A phenylalanine flanked by acidic residues projects from a helix of the target, a KTSC domain-containing protein. A nanobody covers this patch and the neighbouring strand. All structures here are computed, so every effect on binding is a prediction rather than a measurement.

Target: MRVIAELPHPECKITIFSMNQKYIVKFEQGTFEQSYKLAELDLSGGGVNDVFEILDEEFIGTVIERFKQMRTDFTAAYKRHQF

Starting nanobody: DVQLVESGGGLVQAGGSLRLSCAASGFTFSDHFMYWGRQAPGKGREWVSFIRDSGSTTAYASSVKGRFTISRDNAKNTLYLQMNNLKPEDTALYYCAKRTRIRHGKEDSWGQGTQVTVSS

In silico complex, binder last:
């Protein structure tokens, strides 16, 4: 697994890995992460550029919103057990 | 019809900076994703950086991240690459390329390129 690209973003770290006919898109925010695996077979043969096309403002926005939900849910679980 | 004309290359010492420009014509620049590639002597083409049509999202090859900055001016139909802290390994012919968002396939259009030579 090799890091091939990075996308600057003010709210999260975005890294693209290459691994045996797959691309892995990893989003990190604090202690939370989301990972999306894309098989080359499911793309149009444009290599990593096909991945960049998928990473539009709408999709990245939904990833950021999901981090907020993840924090809320994890914090609620924490509080239910009086941490 | 599509024209991409790169400029701003040259000879620079390691640690130096250059700013490349790509003047675009013959298509609606603001509707297209753009990228920079480079080709060192005797090597295949290497993708360097990508920018979406609006400029909202950019991407960098890990070898240039933190040193290179891609930008665009859609009012001037111009793509830019600011290259800082240049290394001898950055020596290559640099070309800009247009990507067609709507059509499937690999038929990108590119310019003739501008030579960047980094001396040690």
């Amino acid at each position: 697994m090799r890091v091939i690209a990075e996308l600057p973003h003010p709210e999260c770290k975005i890294t693209i890995f290459s691994m045996n006919q797959k691309y892995i898109v990893k989003f990190e925010q604090g202690t939370f992460e989301q990972s999306y695996k894309l098989a080359e077979l499911d793309l149009s043969g444009g290599g990593v550029n096909d991945v960049f096309e998928i990473l539009d403002e709408e999709f990245i926005g939904t990833v950021i919103e999901r981090f907020k939900q993840m924090r809320t849910d994890f914090t609620a679980a924490y509080k239910r057990h009086q941490f | 019809d599509v024209q991409l004309v790169e400029s701003g290359g040259g000879l620079v010492q390691a640690g130096g900076s250059l700013r490349l420009s790509c003047a675009a014509s013959g298509f609606t620049f603001s509707d297209h994703f753009m990228y920079w590639g480079r080709q060192a002597p005797g090597k295949g083409r290497e993708w360097v950086s990508f920018i979406r049509d609006s400029g909202s999202t950019t991407a960098y090859a890990s070898s240039v991240k933190g040193r290179f900055t891609i930008s665009r001016d859609n009012a001037k139909n111009t793509l830019y690459l600011q290259m800082n802290n240049l290394k001898p390994e950055d020596t290559a012919l640099y070309y800009c390329a247009k990507r067609t968002r709507i059509r499937h396939g690999k038929e990108d259009s590119w310019g003739q390129g501008t030579q960047v030579t980094v001396s040690s």

Numbering runs sequentially along each chain, following no antibody scheme, and that phenylalanine is the target's Phe52. Each step makes one substitution in the incumbent, the best nanobody so far.

Step 1. The binder's Arg99, in CDR3, forms salt bridges with target Asp50 and Glu53 and rests against Asn49. What's the verdict on arginine 99 to methionine?

Prediction: Strongly unfavourable, with much weaker binding. No reliable bound arrangement emerges, probably because methionine cannot pair with the acids.

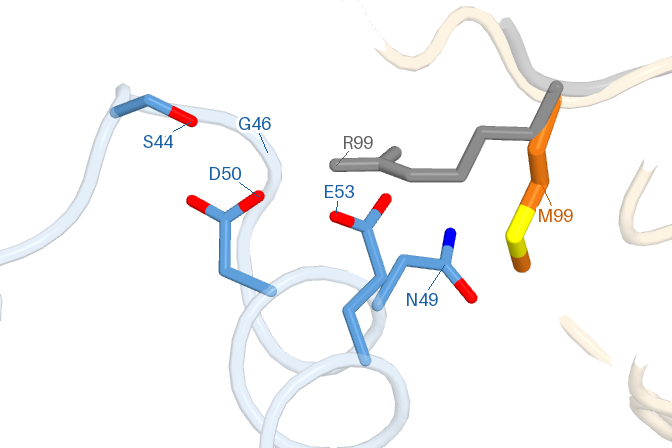
Arginine 99 (gray) to methionine (orange), overlaid on the incumbent's pose, with target Asn49, Asp50 and Glu53 in blue. Each close-up shows one of several predicted models, with close polar atoms joined by dashes; the text goes by what most predictions agree on, which may be fewer bonds.

Step 2. Phe33, in CDR1, lies against target Glu53. Is phenylalanine 33 to asparagine likely to strengthen binding?

Prediction: Yes, likely, and the substitution is kept. Asn33 hydrogen-bonds to Glu53, while the binder's Tyr35 gains contact with target Asn49. An amide plausibly suits the carboxylate better than a nonpolar ring does.

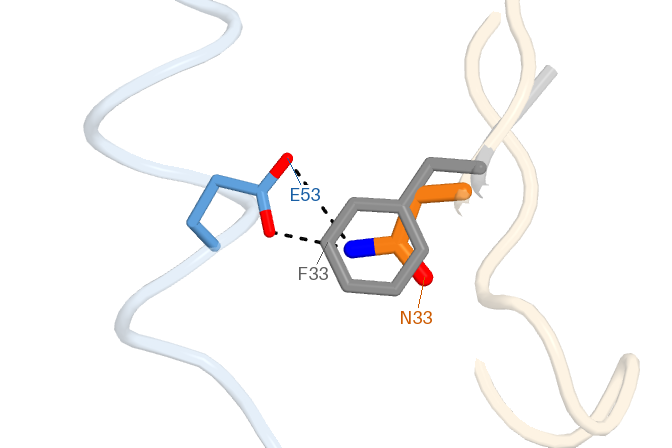
Phenylalanine 33 to asparagine, beside target Glu53.

Step 3. Lys106, in CDR3, has no lasting contact with the target. Is lysine 106 to tyrosine affinity-enhancing, affinity-reducing or affinity-neutral?

Prediction: Affinity-enhancing, and this becomes the incumbent. Tyr106 lies against target Glu53, and its backbone hydrogen-bonds to target Ser44. The ring may supply a firmer surface than flexible lysine.

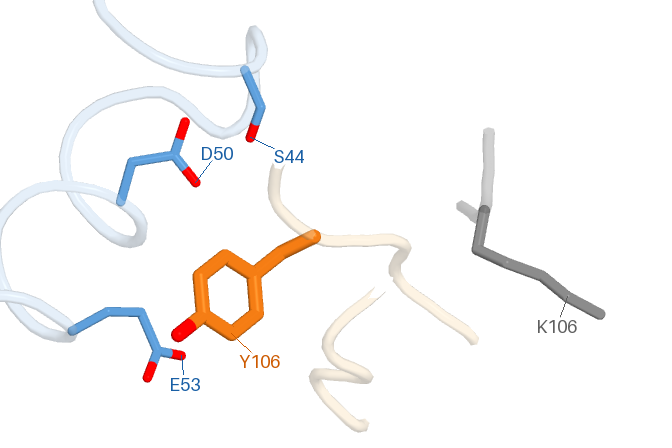
Lysine 106 to tyrosine, with the old binder overlaid on the new pose, near target Ser44, Asp50 and Glu53.

Step 4. Arg52, in CDR2, hydrogen-bonds to the target's backbone at Phe52 and leans on its Asp56. In what direction, if any, would arginine 52 to serine move binding?

Prediction: Sharply downward. Ser52 holds no steady contact, and the binder's Ser56 stops packing against target Glu57. Serine appears too short to span the gap.

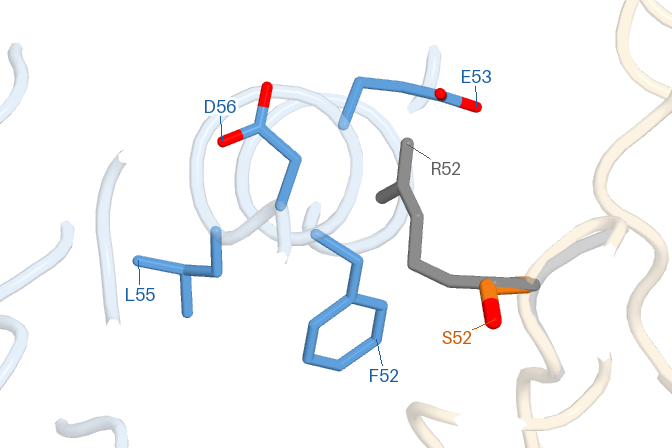
Arginine 52 to serine, with target Phe52, Glu53, Leu55 and Asp56.

Step 5. Tyr35, in CDR1, touches target Asn49. Does tyrosine 35 to isoleucine weaken or strengthen the binder's grip?

Prediction: Neither, the grip is essentially unchanged, and tyrosine stays. Ile35 still touches Asn49, the binder's Phe50 meets target Glu53, and its Arg99 hydrogen-bonds to the Asn49 backbone. Nonpolar bulk seems sufficient here, even without a ring.

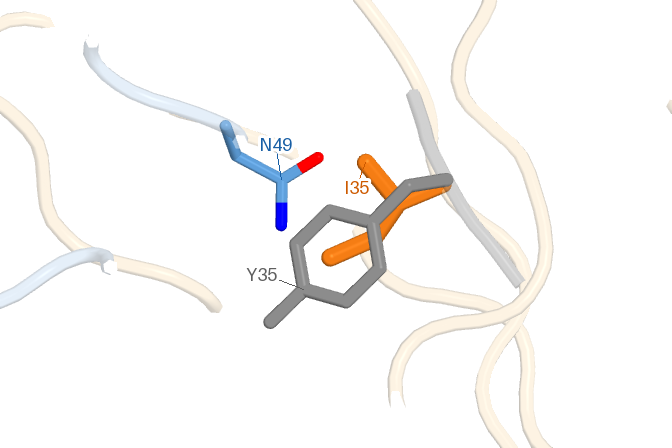
Tyrosine 35 to isoleucine, beside target Asn49.

Step 6. Phe50, in CDR2, sits against target Phe52. How does phenylalanine 50 to methionine alter recognition of the target?

Prediction: Recognition worsens. Met50 touches target Asn49 and Phe52, and other contacts form nearby, but the binder's Trp47 leaves Phe52 and its Tyr106 loses the bond to target Ser44. A flexible chain may support the aromatic cluster less well than a ring.

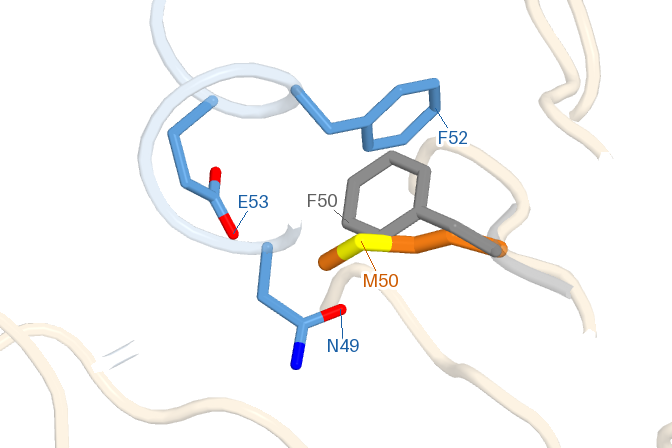
Phenylalanine 50 to methionine, with target Asn49, Phe52 and Glu53.

Step 7. Thr57, in CDR2, only grazes target Leu7 and Leu55. What's the verdict on threonine 57 to isoleucine?

Prediction: Favourable: binding improves, and isoleucine is carried forward. It settles against target Asp56 and Glu57, although the binder's Ser56 gives up its packing against Glu57. The slightly larger, nonpolar side chain probably fills the space better.

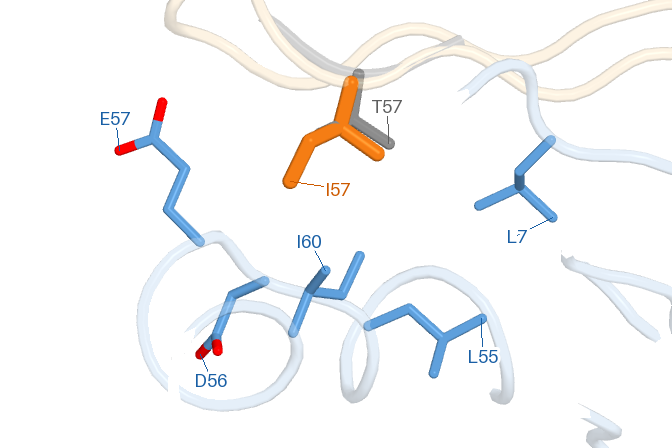
Threonine 57 to isoleucine, among target Leu7, Leu55, Asp56 and Glu57.

Step 8. The incumbent's Phe50 still rests on target Phe52. Is phenylalanine 50 to leucine likely to strengthen binding?

Prediction: No, it probably weakens it greatly. Leu50 touches target Asn49 and Phe52, and the binder's Arg52, Ile57 and Ser62 add contacts, yet its Trp47 again parts from Phe52. Together with methionine, this suggests that hydrophobicity cannot replace the ring's shape.

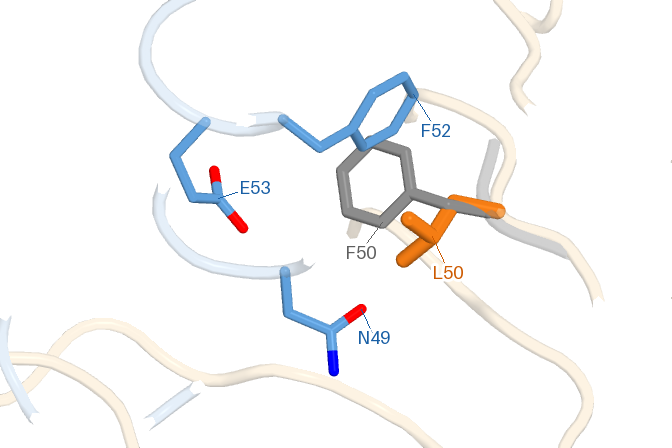
Phenylalanine 50 to leucine, with target Asn49, Phe52 and Glu53.

Step 9. The binder's Tyr35 lies against target Asn49. Is tyrosine 35 to arginine affinity-enhancing, affinity-reducing or affinity-neutral?

Prediction: Affinity-reducing. Arg35 keeps the contact, and the binder's Arg99 bonds to the Asn49 backbone. The added charge finds no acidic partner, however, and may be costly to bury.

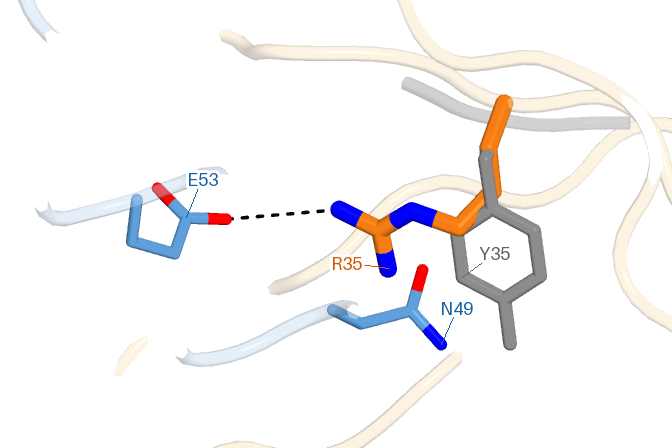
Tyrosine 35 to arginine, near target Asn49 and Glu53.

Step 10. The binder's Tyr106 leans on target Glu53. In what direction, if any, would tyrosine 106 to serine move binding?

Prediction: Downward. Ser106 merely brushes target Ser44. The binder's Gly105 gains a backbone hydrogen bond with Ser44, apparently too little to repay the lost ring contact.

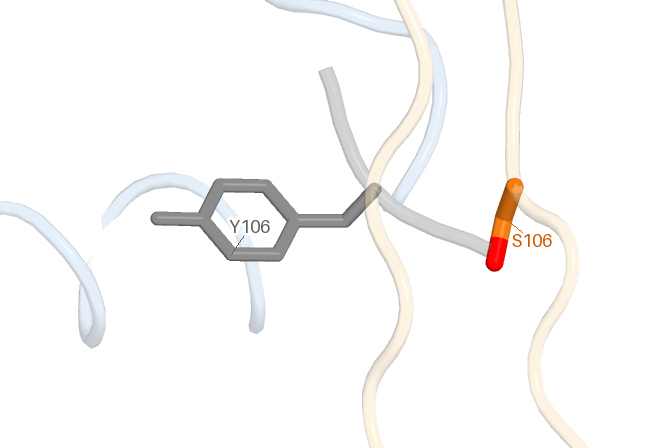
Tyrosine 106 to serine, with the old binder overlaid on the new pose.

Step 11. With the incumbent's Tyr106 still against target Glu53, does tyrosine 106 to arginine weaken or strengthen the grip?

Prediction: Weakens it severely. Arg106 keeps the Glu53 contact and even adds a salt bridge, so the contacts do not explain the result. Lysine also trails tyrosine, hinting that this position prefers a ring to a flexible cation.

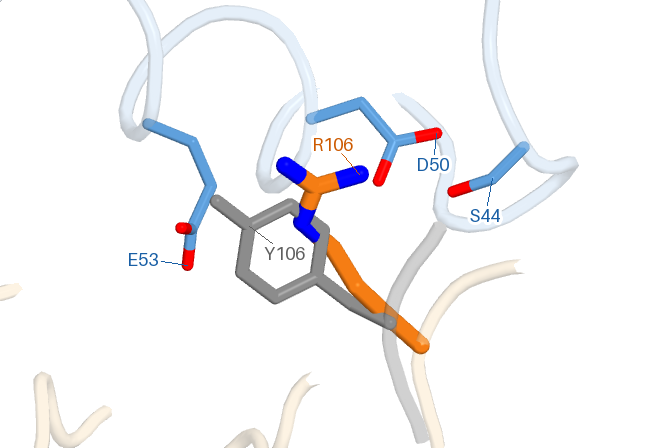
Tyrosine 106 to arginine, near target Ser44, Asp50 and Glu53.

Step 12. Ser54, in CDR2, hydrogen-bonds to target Glu57. How does serine 54 to lysine alter recognition?

Prediction: Recognition is about the same, so serine stays. Lys54 loses the bond and only skims Glu57. General attraction to the acidic surface may offset the loss.

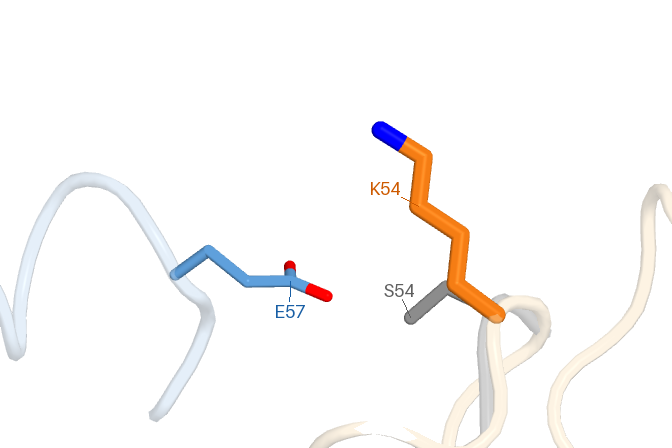
Serine 54 to lysine, beside target Glu57.

Step 13. His104, in CDR3, makes glancing contact with target Ser44. What's the verdict on histidine 104 to glycine?

Prediction: Neutral. Binding is essentially unchanged, and the incumbent stands. Gly104 touches Ser44 just as lightly, suggesting that the side chain contributes little.

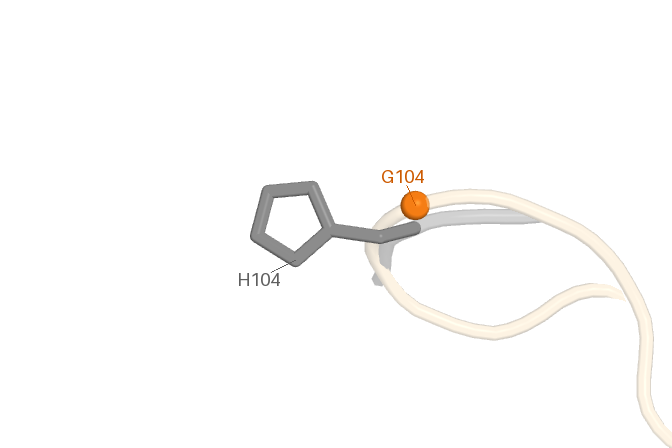
Histidine 104 to glycine in the binder.

Step 14. The binder's Arg52 now hydrogen-bonds to the target's backbone at Phe52 and Glu53 and lies along its Asp56. Is arginine 52 to glycine likely to strengthen binding?

Prediction: No, it probably weakens it greatly. Those contacts vanish, and the binder's Ile57 also loses Asp56. As with serine, the likely cause is the loss of arginine's reach and hydrogen-bond donors.

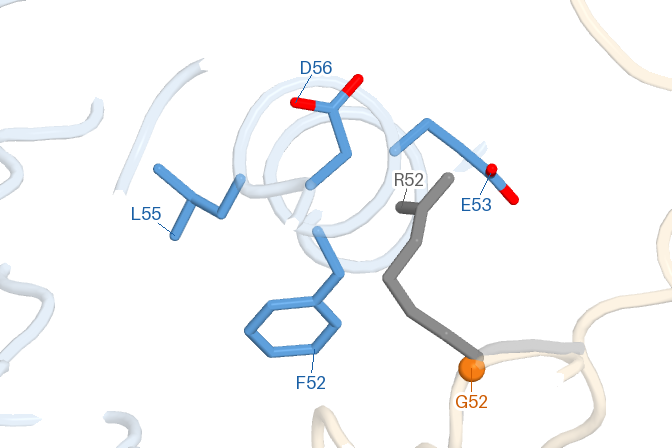
Arginine 52 to glycine, with target Phe52, Glu53, Leu55 and Asp56.

Step 15. The incumbent's Tyr35 remains against target Asn49. Is tyrosine 35 to glutamine affinity-enhancing, affinity-reducing or affinity-neutral?

Prediction: Affinity-reducing, although Gln35 hydrogen-bonds to Asn49 and the binder's Phe50 reaches target Glu53. Since isoleucine is tolerated while arginine and glutamine fall behind, nonpolar packing seems to matter most here.

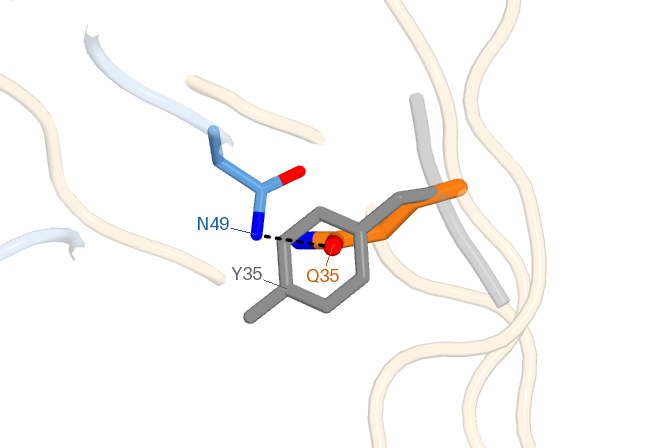
Tyrosine 35 to glutamine, beside target Asn49.

Step 16. The binder's Ile57 nestles against target Asp56 and Glu57. In what direction, if any, would isoleucine 57 to tyrosine move binding?

Prediction: Steeply downward. Tyr57 touches target His9, Glu57 and Ile60 but leaves Asp56, and the binder's Ser54 loses its bond to Glu57. The ring is probably too large for a space that threonine underfills.

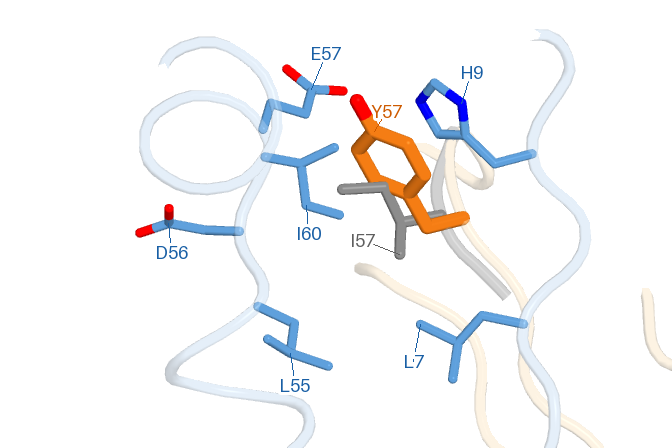
Isoleucine 57 to tyrosine, among target His9, Asp56, Glu57 and Ile60.

Step 17. Ala59, in CDR2, tucks against target Leu7 and Phe52. Does alanine 59 to serine weaken or strengthen the grip?

Prediction: Weakens it greatly. Ser59 keeps the same neighbours, and the binder's Phe50 adds contacts with target Asn49 and Glu53. The likely cost is a hydroxyl stripped of water in a hydrophobic spot.

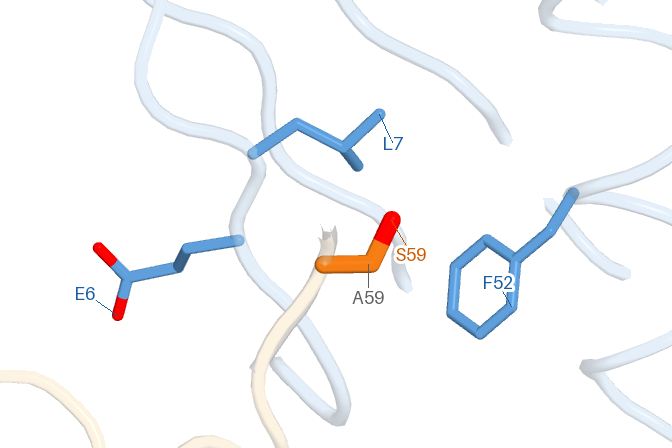
Alanine 59 to serine, with target Glu6, Leu7 and Phe52.

Step 18. Ile102, in CDR3, makes no consistent contact with the target. How does isoleucine 102 to threonine alter recognition?

Prediction: Recognition is essentially unchanged, and isoleucine stays. Thr102 finds no partner either, so the position probably lies outside the interface.

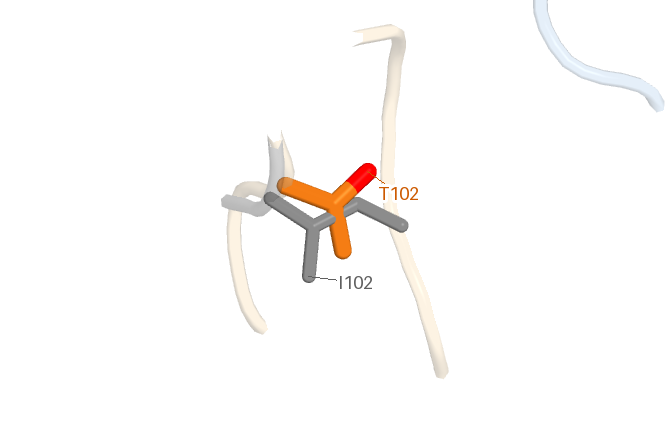
Isoleucine 102 to threonine in the binder.

The best design of the series combines phenylalanine 33 to asparagine, threonine 57 to isoleucine and lysine 106 to tyrosine. Its interface is modelled with confidence, and it is predicted to bind far better than the start.

Final nanobody: DVQLVESGGGLVQAGGSLRLSCAASGFTFSDHNMYWGRQAPGKGREWVSFIRDSGSITAYASSVKGRFTISRDNAKNTLYLQMNNLKPEDTALYYCAKRTRIRHGYEDSWGQGTQVTVSS

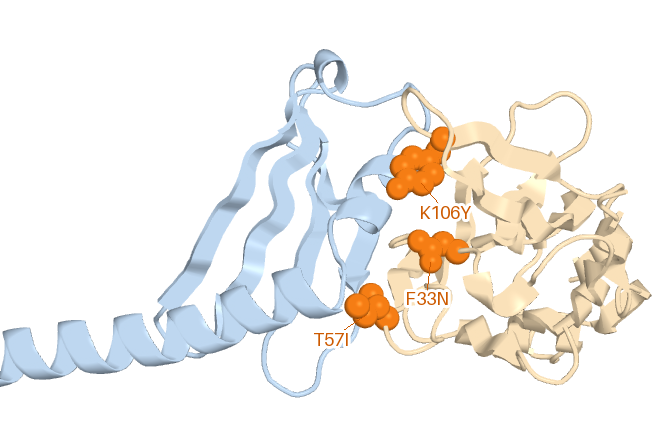
The final complex, with the target pale blue, the binder pale orange and the substituted side chains as orange spheres.

The predictions favour a binder that surrounds the target's Phe52 with closely fitted nonpolar groups: Trp47, an aromatic ring at 50 and a small alanine at 59. Against the acidic surroundings, they favour binder Arg99 pairing with target Asp50 and Glu53, binder Arg52 reaching the target's backbone, and binder Asn33 and Tyr106 meeting Glu53. Binder position 35 does best with nonpolar bulk, and 57 with a medium-sized hydrophobic side chain. The framework's Tyr60, Ser62 and Lys65 contact the target's strand, although they, like Trp47, go untested. Binder positions 54, 102 and 104 tolerate the substitutions tried.

The predictions argue against removing either key arginine, replacing the ring at 50 or 106, placing a large ring at 57, or making 35 or 59 more polar. Even on this acidic surface, an extra salt bridge or hydrogen bond is no assurance of better predicted binding when it displaces a side chain that fits.